Mutating an antibody Fv against a GIY-YIG domain protein

The target is a bacterial GIY-YIG domain-containing protein: MHYVYVIKSSFYDTRYIGSTDNVLKRITEHNKGKCRYTRGRKPWKLIYQEEYQTRSEAMKREKFLKSGQGRRWLDEKLK

The starting Fv, numbered sequentially along each chain (H: marks heavy, L: light, and target residues have no prefix): VH: EVQLQQSGAEVVRSGASVKLSCTASGFLVKYNTIHWVKQRPEKGLEWIGWIYGEADKDYVPKFQGKATMTADTSSNTAYLQLSSLTSEDTAVYYCNANASTSRPLEIYWGQGTLVTVSA VL: DIVMTQSQKFMSTSVGDRVSITCKASQNIDDRVAWYQQKPGQSPKLMIYSASTRATGVPDRFTGSGSGTDFTLTISNMQSEDLADYFCQQNTGSSVTFGAGTKLELK

The two are predicted to dock like this:
């Protein structure tokens, strides 16, 4: 199984969107500062995820959620 | 309503340990980060560390070995244990959390727990 | 460690005044500054984050400004309920440190 996940910074309004086969492990990596793009605003908490059968489907959804329309969709979903 | 209720004041002997609690209502500790902060009146505020769920945690280096953070998601409670207490550990200890998924950022604080270390 | 310096420990002020509290970081931290208010016997309250963003319920007389190393909390039209200690805080992800605080007092 493959996942698209959304994490939110504990100290900032910032959200980060990614895809992985292991959500818990990936969030722990973010919180240990192992990702350059997220270490400056750690710690992070999981606020949303979606499950997909294939890596390709998850990556396609990730790309959408990172777009302007995807951000608006998330804003409505996570109100 | 989001609240963090902390355990009552403690008077403990030098060299002993103490375990403080922070119970959440209005959100789940399992899905949120709890931060711990130390305050001494003349020394100001010091961040201790954070815990996310039960296992994902990090400490400010000076509190490594002094503080141990744990959480019990079934009781929705985070804990701070302080070991080998000295007079330097006499302080008010706070927990706080950002329980929201939207903007603006909202941080909720517990009422604080006074720990007094006696000789 | 990143040191946050609040050079004024006390500031005397009057109701209606414009008050500016400064905070200087020992290195560039971009906008990674928060400001907290604390009244006697109370928990700290988040006022400003990301250098200039007001937290929920904070009156618009509170304004945060600055970036890099020099940061300012400004209170326009100071009110009696604004008498408190004010702390700046940096959070670069790998460290979190507070300034020593600035206490606002009545003249």
């Amino acid at each position: 199984m493959h996942y698209v996940y959304v994490i939110k910074s504990s100290f900032y309004d910032t959200r980060y969107i990614g895809s992985t086969d292991n959500v818990l492990k990936r969030i722990t990596e973010h919180n240990k500062g192992k990702c350059r793009y997220t270490r400056g605003r750690k710690p992070w908490k999981l606020i949303y995820q979606e499950e997909y059968q294939t890596r390709s489907e998850a990556m396609k959804r990730e790309k959408f959620l990172k777009s302007g329309q995807g951000r608006r969709w998330l804003d409505e979903k996570l109100k | 309503e989001v609240q963090l209720q902390q355990s009552g004041a403690e008077v403990v002997r030098s060299g002993a340990s103490v375990k403080l609690s922070c119970t959440a209502s209005g959100f789940l500790v399992k899905y949120n980060t709890i931060h711990w902060v130390k305050q001494r009146p003349e020394k100001g505020l010091e961040w201790i560390g954070w815990i996310y769920g039960e296992a994902d945690k990090d400490y400010v280096p000076k509190f490594q070995g002094k503080a141990t953070m744990t959480a019990d998601t079934s009781s929705n409670t985070a804990y701070l244990q302080l070991s080998s207490l000295t007079s330097e550990d006499t302080a008010v200890y706070y927990c706080n959390a950002n329980a929201s998924t939207s903007r603006p950022l909202e941080i909720y604080w517990g009422q604080g727990t006074l720990v007094t270390v006696s000789a | 460690d990143i040191v946050m310096t609040q050079s004024q420990k006390f500031m005397s002020t009057s109701v209606g005044d414009r008050v500016s509290i400064t905070c200087k970081a020992s290195q560039n931290i971009d906008d990674r500054v928060a400001w907290y208010q604390q009244k006697p016997g109370q928990s700290p309250k988040l006022m400003i984050y990301s250098a200039s963003t007001r937290a929920t319920g904070v009156p618009d007389r509170f304004t945060g400004s600055g970036s890099g190393t020099d940061f300012t909390l400004t209170i326009s039209n100071m009110q009696s309920e604004d008498l408190a200690d004010y702390f700046c805080q940096q959070n670069t992800g790998s460290s979190v440190t507070f300034g020593a605080g600035t206490k606002l007092e009545l003249k």

None of these binders has been made or tested; all structures and binding effects are predictions.

The first design is H:T101I, in CDR-H3, where the threonine rests against I47 and hydrogen-bonds to the L78 backbone. The mutation is predicted to leave the binder about as sticky as its parent, the best design so far. Isoleucine touches both I47 and L78, so nonpolar contact may simply offset the lost bond. The threonine stays.

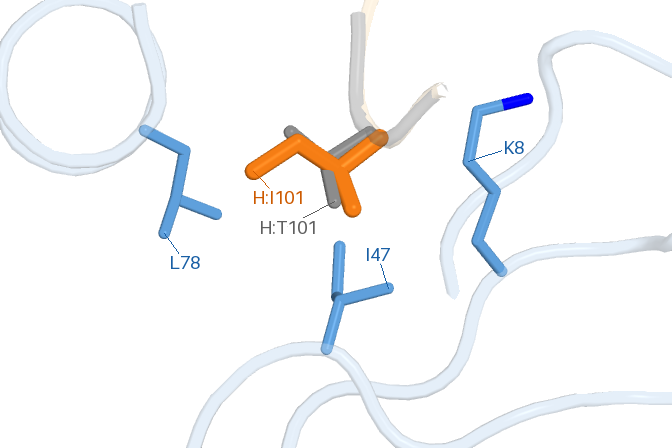
H:T101I near K8, I47 and L78, with the old side chain gray, the new one orange and target residues blue. Only one of the repeated predictions is pictured each time, with dashes for its possible hydrogen bonds; the description keeps to bonds found in a majority of the models.

Next is H:T33I, in CDR-H1, where the threonine sits against P43. The predicted result is a large improvement on the parent. Isoleucine keeps P43 and reaches W44 and K45, while H:L105 picks up Y12. A longer, nonpolar branch probably fills the space along this stretch better. This design becomes the parent.

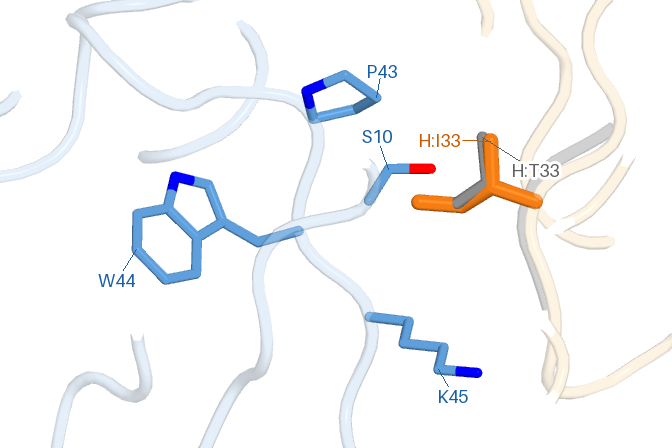
H:T33I near P43, W44 and K45.

L:N91D changes a CDR-L3 asparagine that leans on F11 and bonds to Y12 through its backbone. With it in place, the binder is expected to roughly match the parent. The backbone bond survives, and H:I107 meets F11 as the aspartate lets go, perhaps compensating. The parent stands.

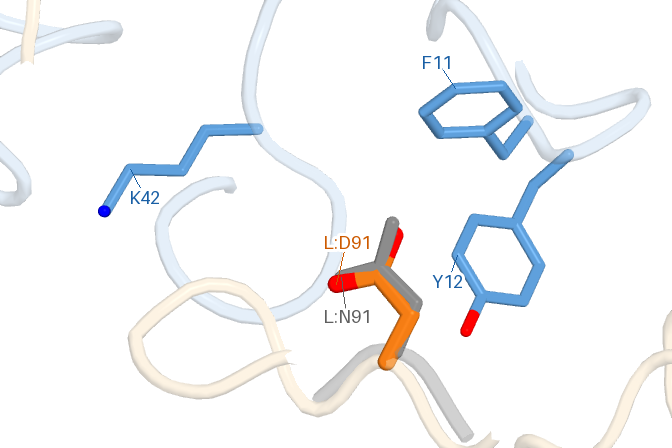
L:N91D near F11, Y12 and K42.

H:W50E replaces a CDR-H2 tryptophan lying against N31 and P43. Predicted affinity falls far below the parent's, and the binder cannot be placed reliably. Glutamate likely fails to replace the broad ring surface and brings a charge into a tightly packed spot.

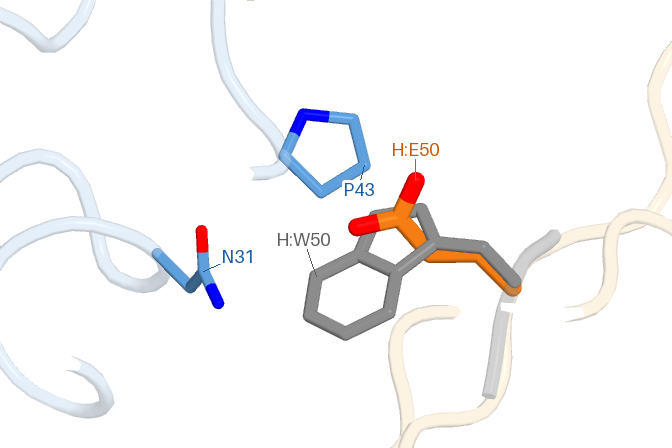
H:W50E laid onto the parent's pose, near N31 and P43.

H:I33F/H:Y52F/H:A99I/H:S100Y changes both CDR-H3 and its neighboring loops. H:I33 covers P43 to K45, while H:Y52 touches I27 and K45 and hydrogen-bonds to the L46 backbone. H:A99 grazes K45, and the H:S100 backbone bonds to it. The set is predicted to make the binder far less sticky, with no dependable pose. Crowding around K45 is plausible, though no single mutation can be blamed.

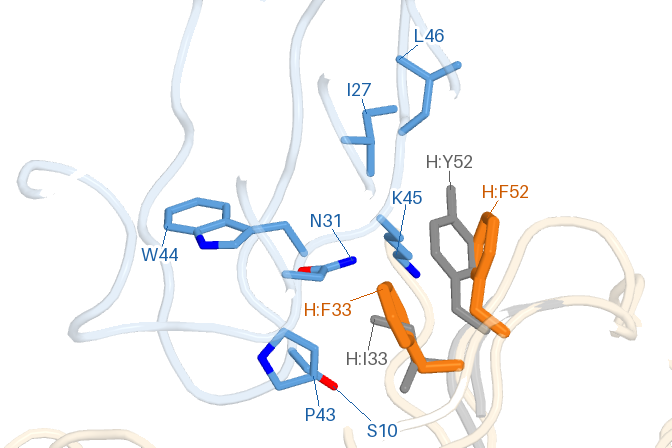
H:I33F and H:Y52F laid onto the parent's pose, near I27, P43, K45 and L46.

H:Y52W alters only that CDR-H2 tyrosine, the partner of I27, K45 and L46. The prediction is a large step back. Tryptophan touches L24, I27 and L46 but loses K45 and the hydrogen bond. The H:D56 bond to N31 and the H:D58 salt bridge to K42 also disappear, suggesting that the bigger ring shifts the loop.

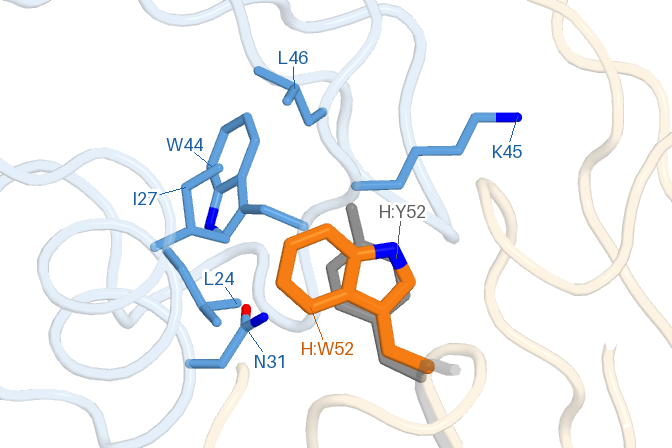
H:Y52W near L24, I27, K45 and L46.

H:Y52H/H:D58V/H:R103M/H:L105F changes the same tyrosine, the aspartate paired with K42, an arginine resting against D13 and a leucine touching F11 and Y12. With these in place, the binder is predicted to underperform the parent badly. Its pose is uncertain, so contacts cannot identify the cause.

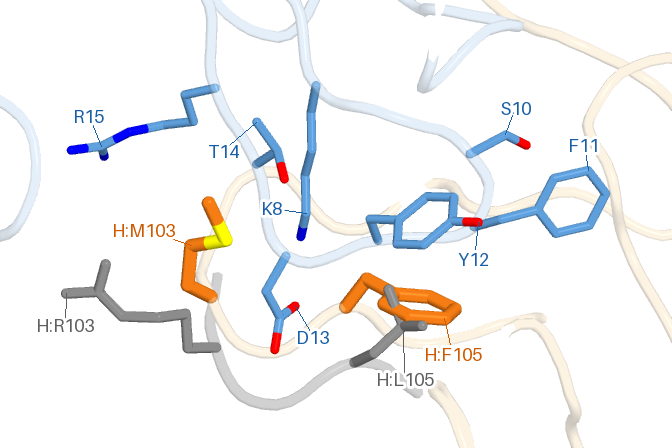
H:L105F and H:R103M near F11, Y12 and D13.

H:Y31W/H:H35V/H:Y52T/H:D58Q revisits H:Y52 and H:D58. Of the CDR-H1 pair, H:Y31 brushes K45 and L46, while H:H35 bonds to S10 and touches F11 and P43. Computed affinity stands far below the parent's. Tryptophan gains L24, but valine keeps only F11, threonine merely skims N31, and glutamine turns the K42 salt bridge into a hydrogen bond. The combined losses probably outweigh the gain.

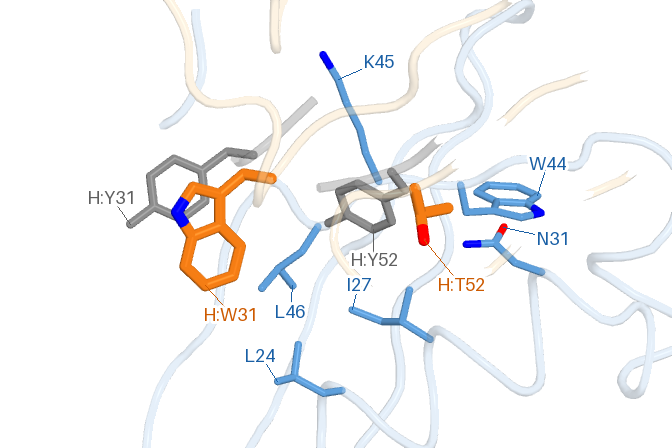
H:Y52T and H:Y31W near L24, I27, N31 and L46.

L:S50P replaces a CDR-L2 serine in faint contact with Y12. It is predicted to make the binder much less sticky. Proline meets Y12 more fully and CDR-H3 gains bonds to K8 and D13, but L:Y49 loses D13 and H:T101 loses its L78 bond. Proline's rigid backbone may disturb the loop, though these mixed changes don't clearly explain so large a drop.

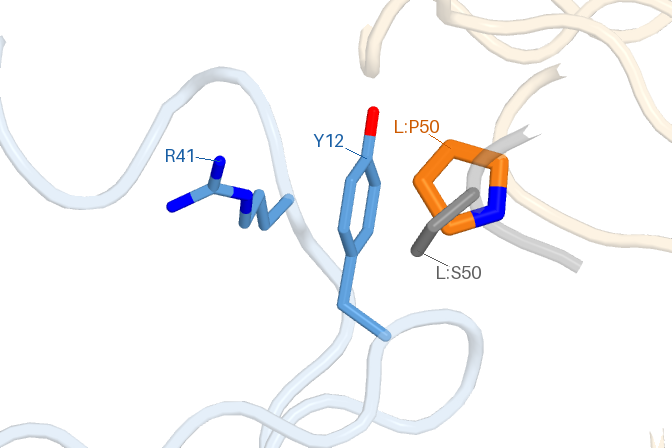
L:S50P near Y12 and R41.

H:D56N/H:A99V/H:T101I/L:S94D changes the aspartate bonded to N31, the alanine grazing K45, the threonine at I47 and L78, and a CDR-L3 serine just reaching K42. The prediction is an improvement on the parent. Asparagine rests against T28, valine still grazes K45, and isoleucine touches I47 and L78. The new aspartate skims R39 and K42, whose positive charges may suit it, and the H:S102 backbone gains a bond to K8. H:T101I alone made little difference earlier, and credit cannot be assigned here. All four carry forward into the new parent.

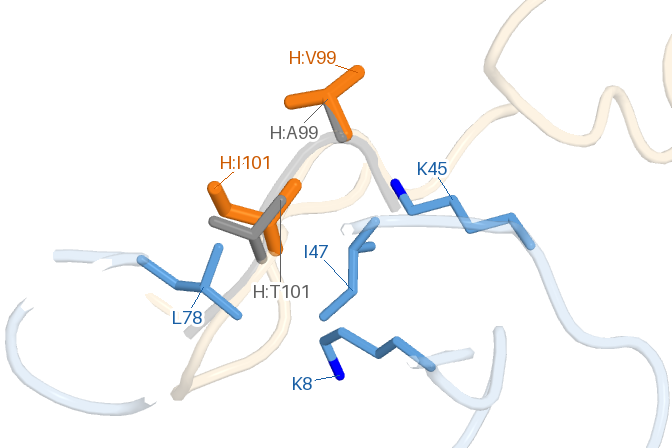
H:T101I and H:A99V near K8, K45, I47 and L78.

H:I33Y/H:V99W/L:S50W/L:T92Y puts aromatic rings in place of the isoleucine along P43 to K45 and residues lightly touching K45, Y12 and G40, respectively. With these in place, the binder is expected to fall far short of the parent. No trustworthy pose emerges, perhaps because the interface lacks room for so much bulk.

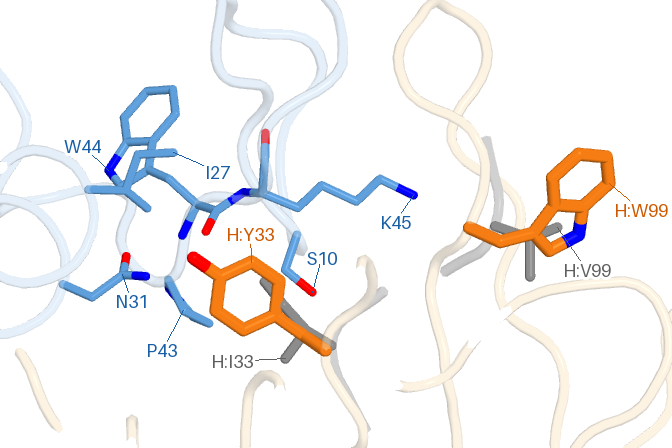
H:I33Y and H:V99W laid onto the parent's pose, near P43, W44 and K45.

H:N98D changes a CDR-H3 asparagine that bonds to the S10 backbone and, through its own backbone, to K45. Predicted affinity is about level with the parent's. Aspartate keeps the K45 bond and trades S10 for a salt bridge to K8, whose hydrogen bond moves from H:S102 to H:S100. The exchange seems even, and the asparagine stays.

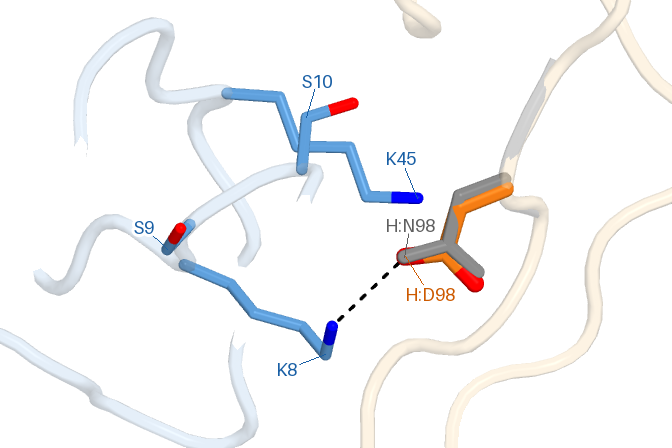
H:N98D near K8, S10 and K45.

H:Y52N/H:V99L/L:N91L/L:G93T alters the tyrosine at I27, K45 and L46, the valine beside K45, the asparagine at F11 and Y12, and a glycine whose backbone bonds to K42. The set is predicted to leave the binder far less sticky, with its placement unresolved. Losing the tyrosine or the glycine's flexibility could matter, but neither is isolated.

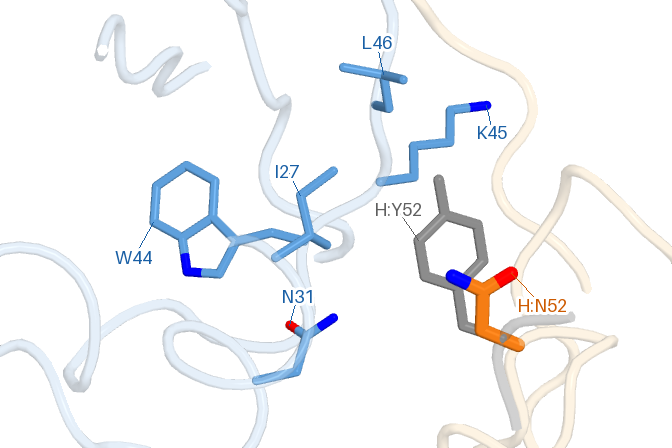
H:Y52N near I27, K45 and L46.

L:T53Y replaces a CDR-L2 threonine at the fringe of D13. The prediction is essentially no change from the parent. Tyrosine finds no lasting partner, so this position probably lies too far out to contribute much. It is not kept.

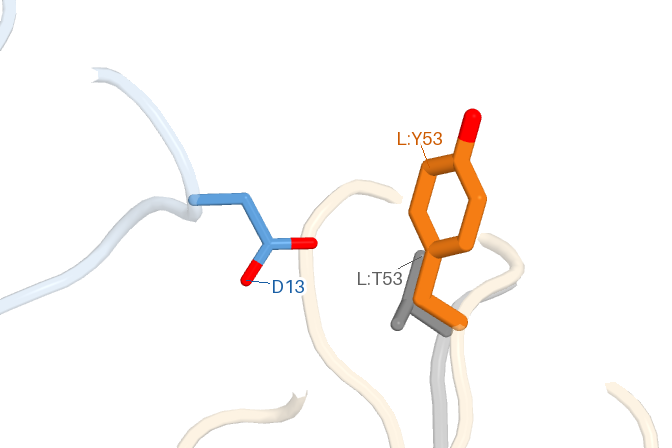
L:T53Y near D13.

H:I101K swaps the isoleucine touching I47 and L78 for lysine. With it in place, the binder is expected to keep pace with the parent. Lysine loses L78 but retains I47, presumably through its hydrocarbon stem. The position appears tolerant, and isoleucine stays.

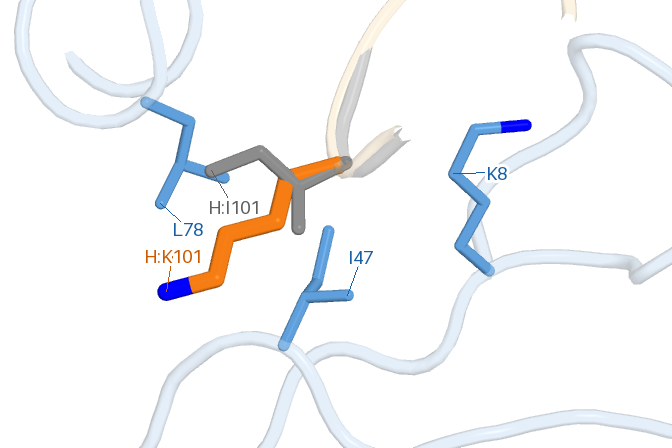
H:I101K near K8, I47 and L78.

H:L105M changes the CDR-H3 leucine against F11 and Y12. Modelled affinity remains close to the parent's. Methionine holds only F11 and contacts with T28 and K8 fade, while H:R103 gains a salt bridge to D13. Keeping a nonpolar side chain on F11 may be enough. The parent is unchanged.

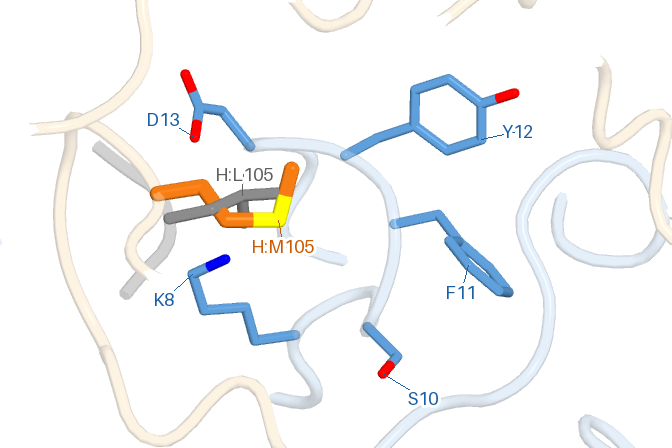
H:L105M near F11, Y12 and D13.

H:N98L/H:V99N/L:R32Y/L:T92V changes the asparagine bonded to S10 and K45, the valine beside K45, a CDR-L1 arginine touching Y12 near the like-charged R41, and a threonine grazing G40. Together they are predicted to make the binder much less sticky. Tyrosine keeps Y12 and bonds to R41, but H:L98 only leans on S10 and H:N99 has no stable partner. Bonds from H:H35 to S10, H:S100 to K45 and H:S102 to K8 vanish too. Damage to this polar network likely outweighs any relief of charge repulsion.

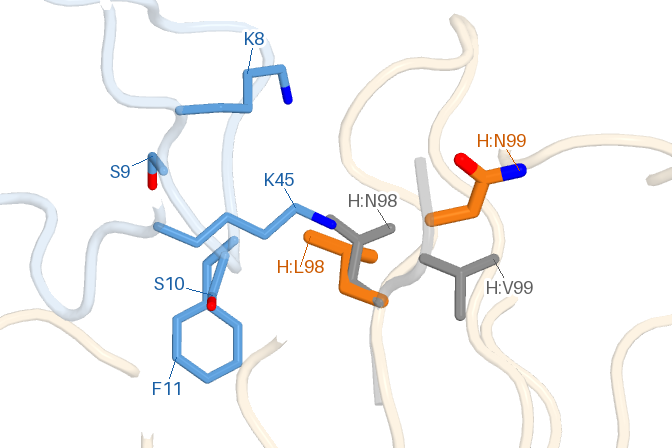
H:N98L and H:V99N near K8, S10 and K45.

H:W50L puts leucine in place of the tryptophan against N31 and P43. The predicted result is a large regression from the parent. Leucine reaches P43 but not N31, and nearby H:Y52 loses I27 and H:N56 loses T28. Since glutamate also fared poorly, the large ring itself probably matters, bracing CDR-H2 against the target's helix.

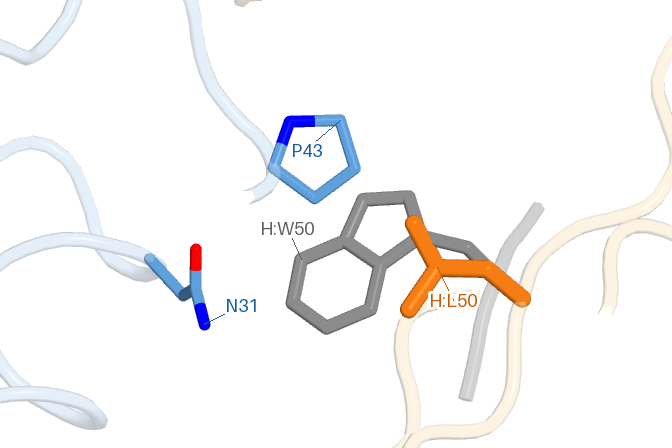
H:W50L near N31 and P43.

The best design overall is H:T33I/H:D56N/H:A99V/H:T101I/L:S94D, with a confidently modelled interface and predicted binding far better than the start's: VH: EVQLQQSGAEVVRSGASVKLSCTASGFLVKYNIIHWVKQRPEKGLEWIGWIYGEANKDYVPKFQGKATMTADTSSNTAYLQLSSLTSEDTAVYYCNANVSISRPLEIYWGQGTLVTVSA VL: DIVMTQSQKFMSTSVGDRVSITCKASQNIDDRVAWYQQKPGQSPKLMIYSASTRATGVPDRFTGSGSGTDFTLTISNMQSEDLADYFCQQNTGDSVTFGAGTKLELK

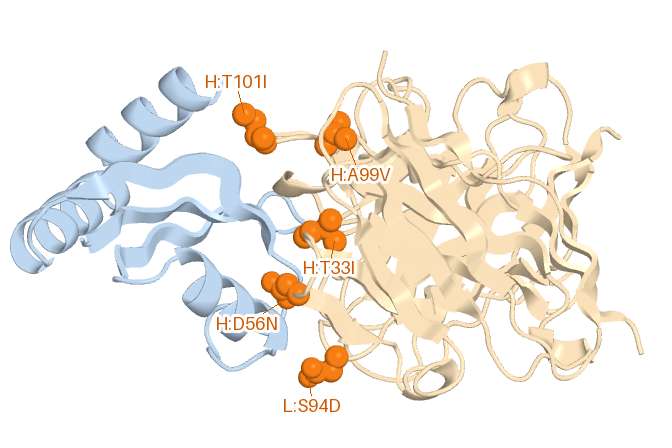
The final complex, with the target pale blue, the binder pale orange and side chains that differ from the start as orange spheres.

The predictions favor a binder that closely fits the target's P43 to L46 stretch and the helix carrying I27 and N31. That means a medium, nonpolar isoleucine at H:33, the clearest single gain, along with tryptophan at H:50 and tyrosine at H:52, whose ring and hydrogen bond both appear useful. They also favor keeping polar partners for S10 and K8 (histidine at H:35, asparagine or aspartate at H:98), the backbone bonds to K45 and K42, and leucine or methionine at H:105 against F11.

H:101, L:53 and L:91 accept some substitutions with little predicted effect. The changes to avoid are a smaller side chain at H:50, tryptophan at H:52, proline at L:50, and bundles that add several bulky rings or strip away polar contacts.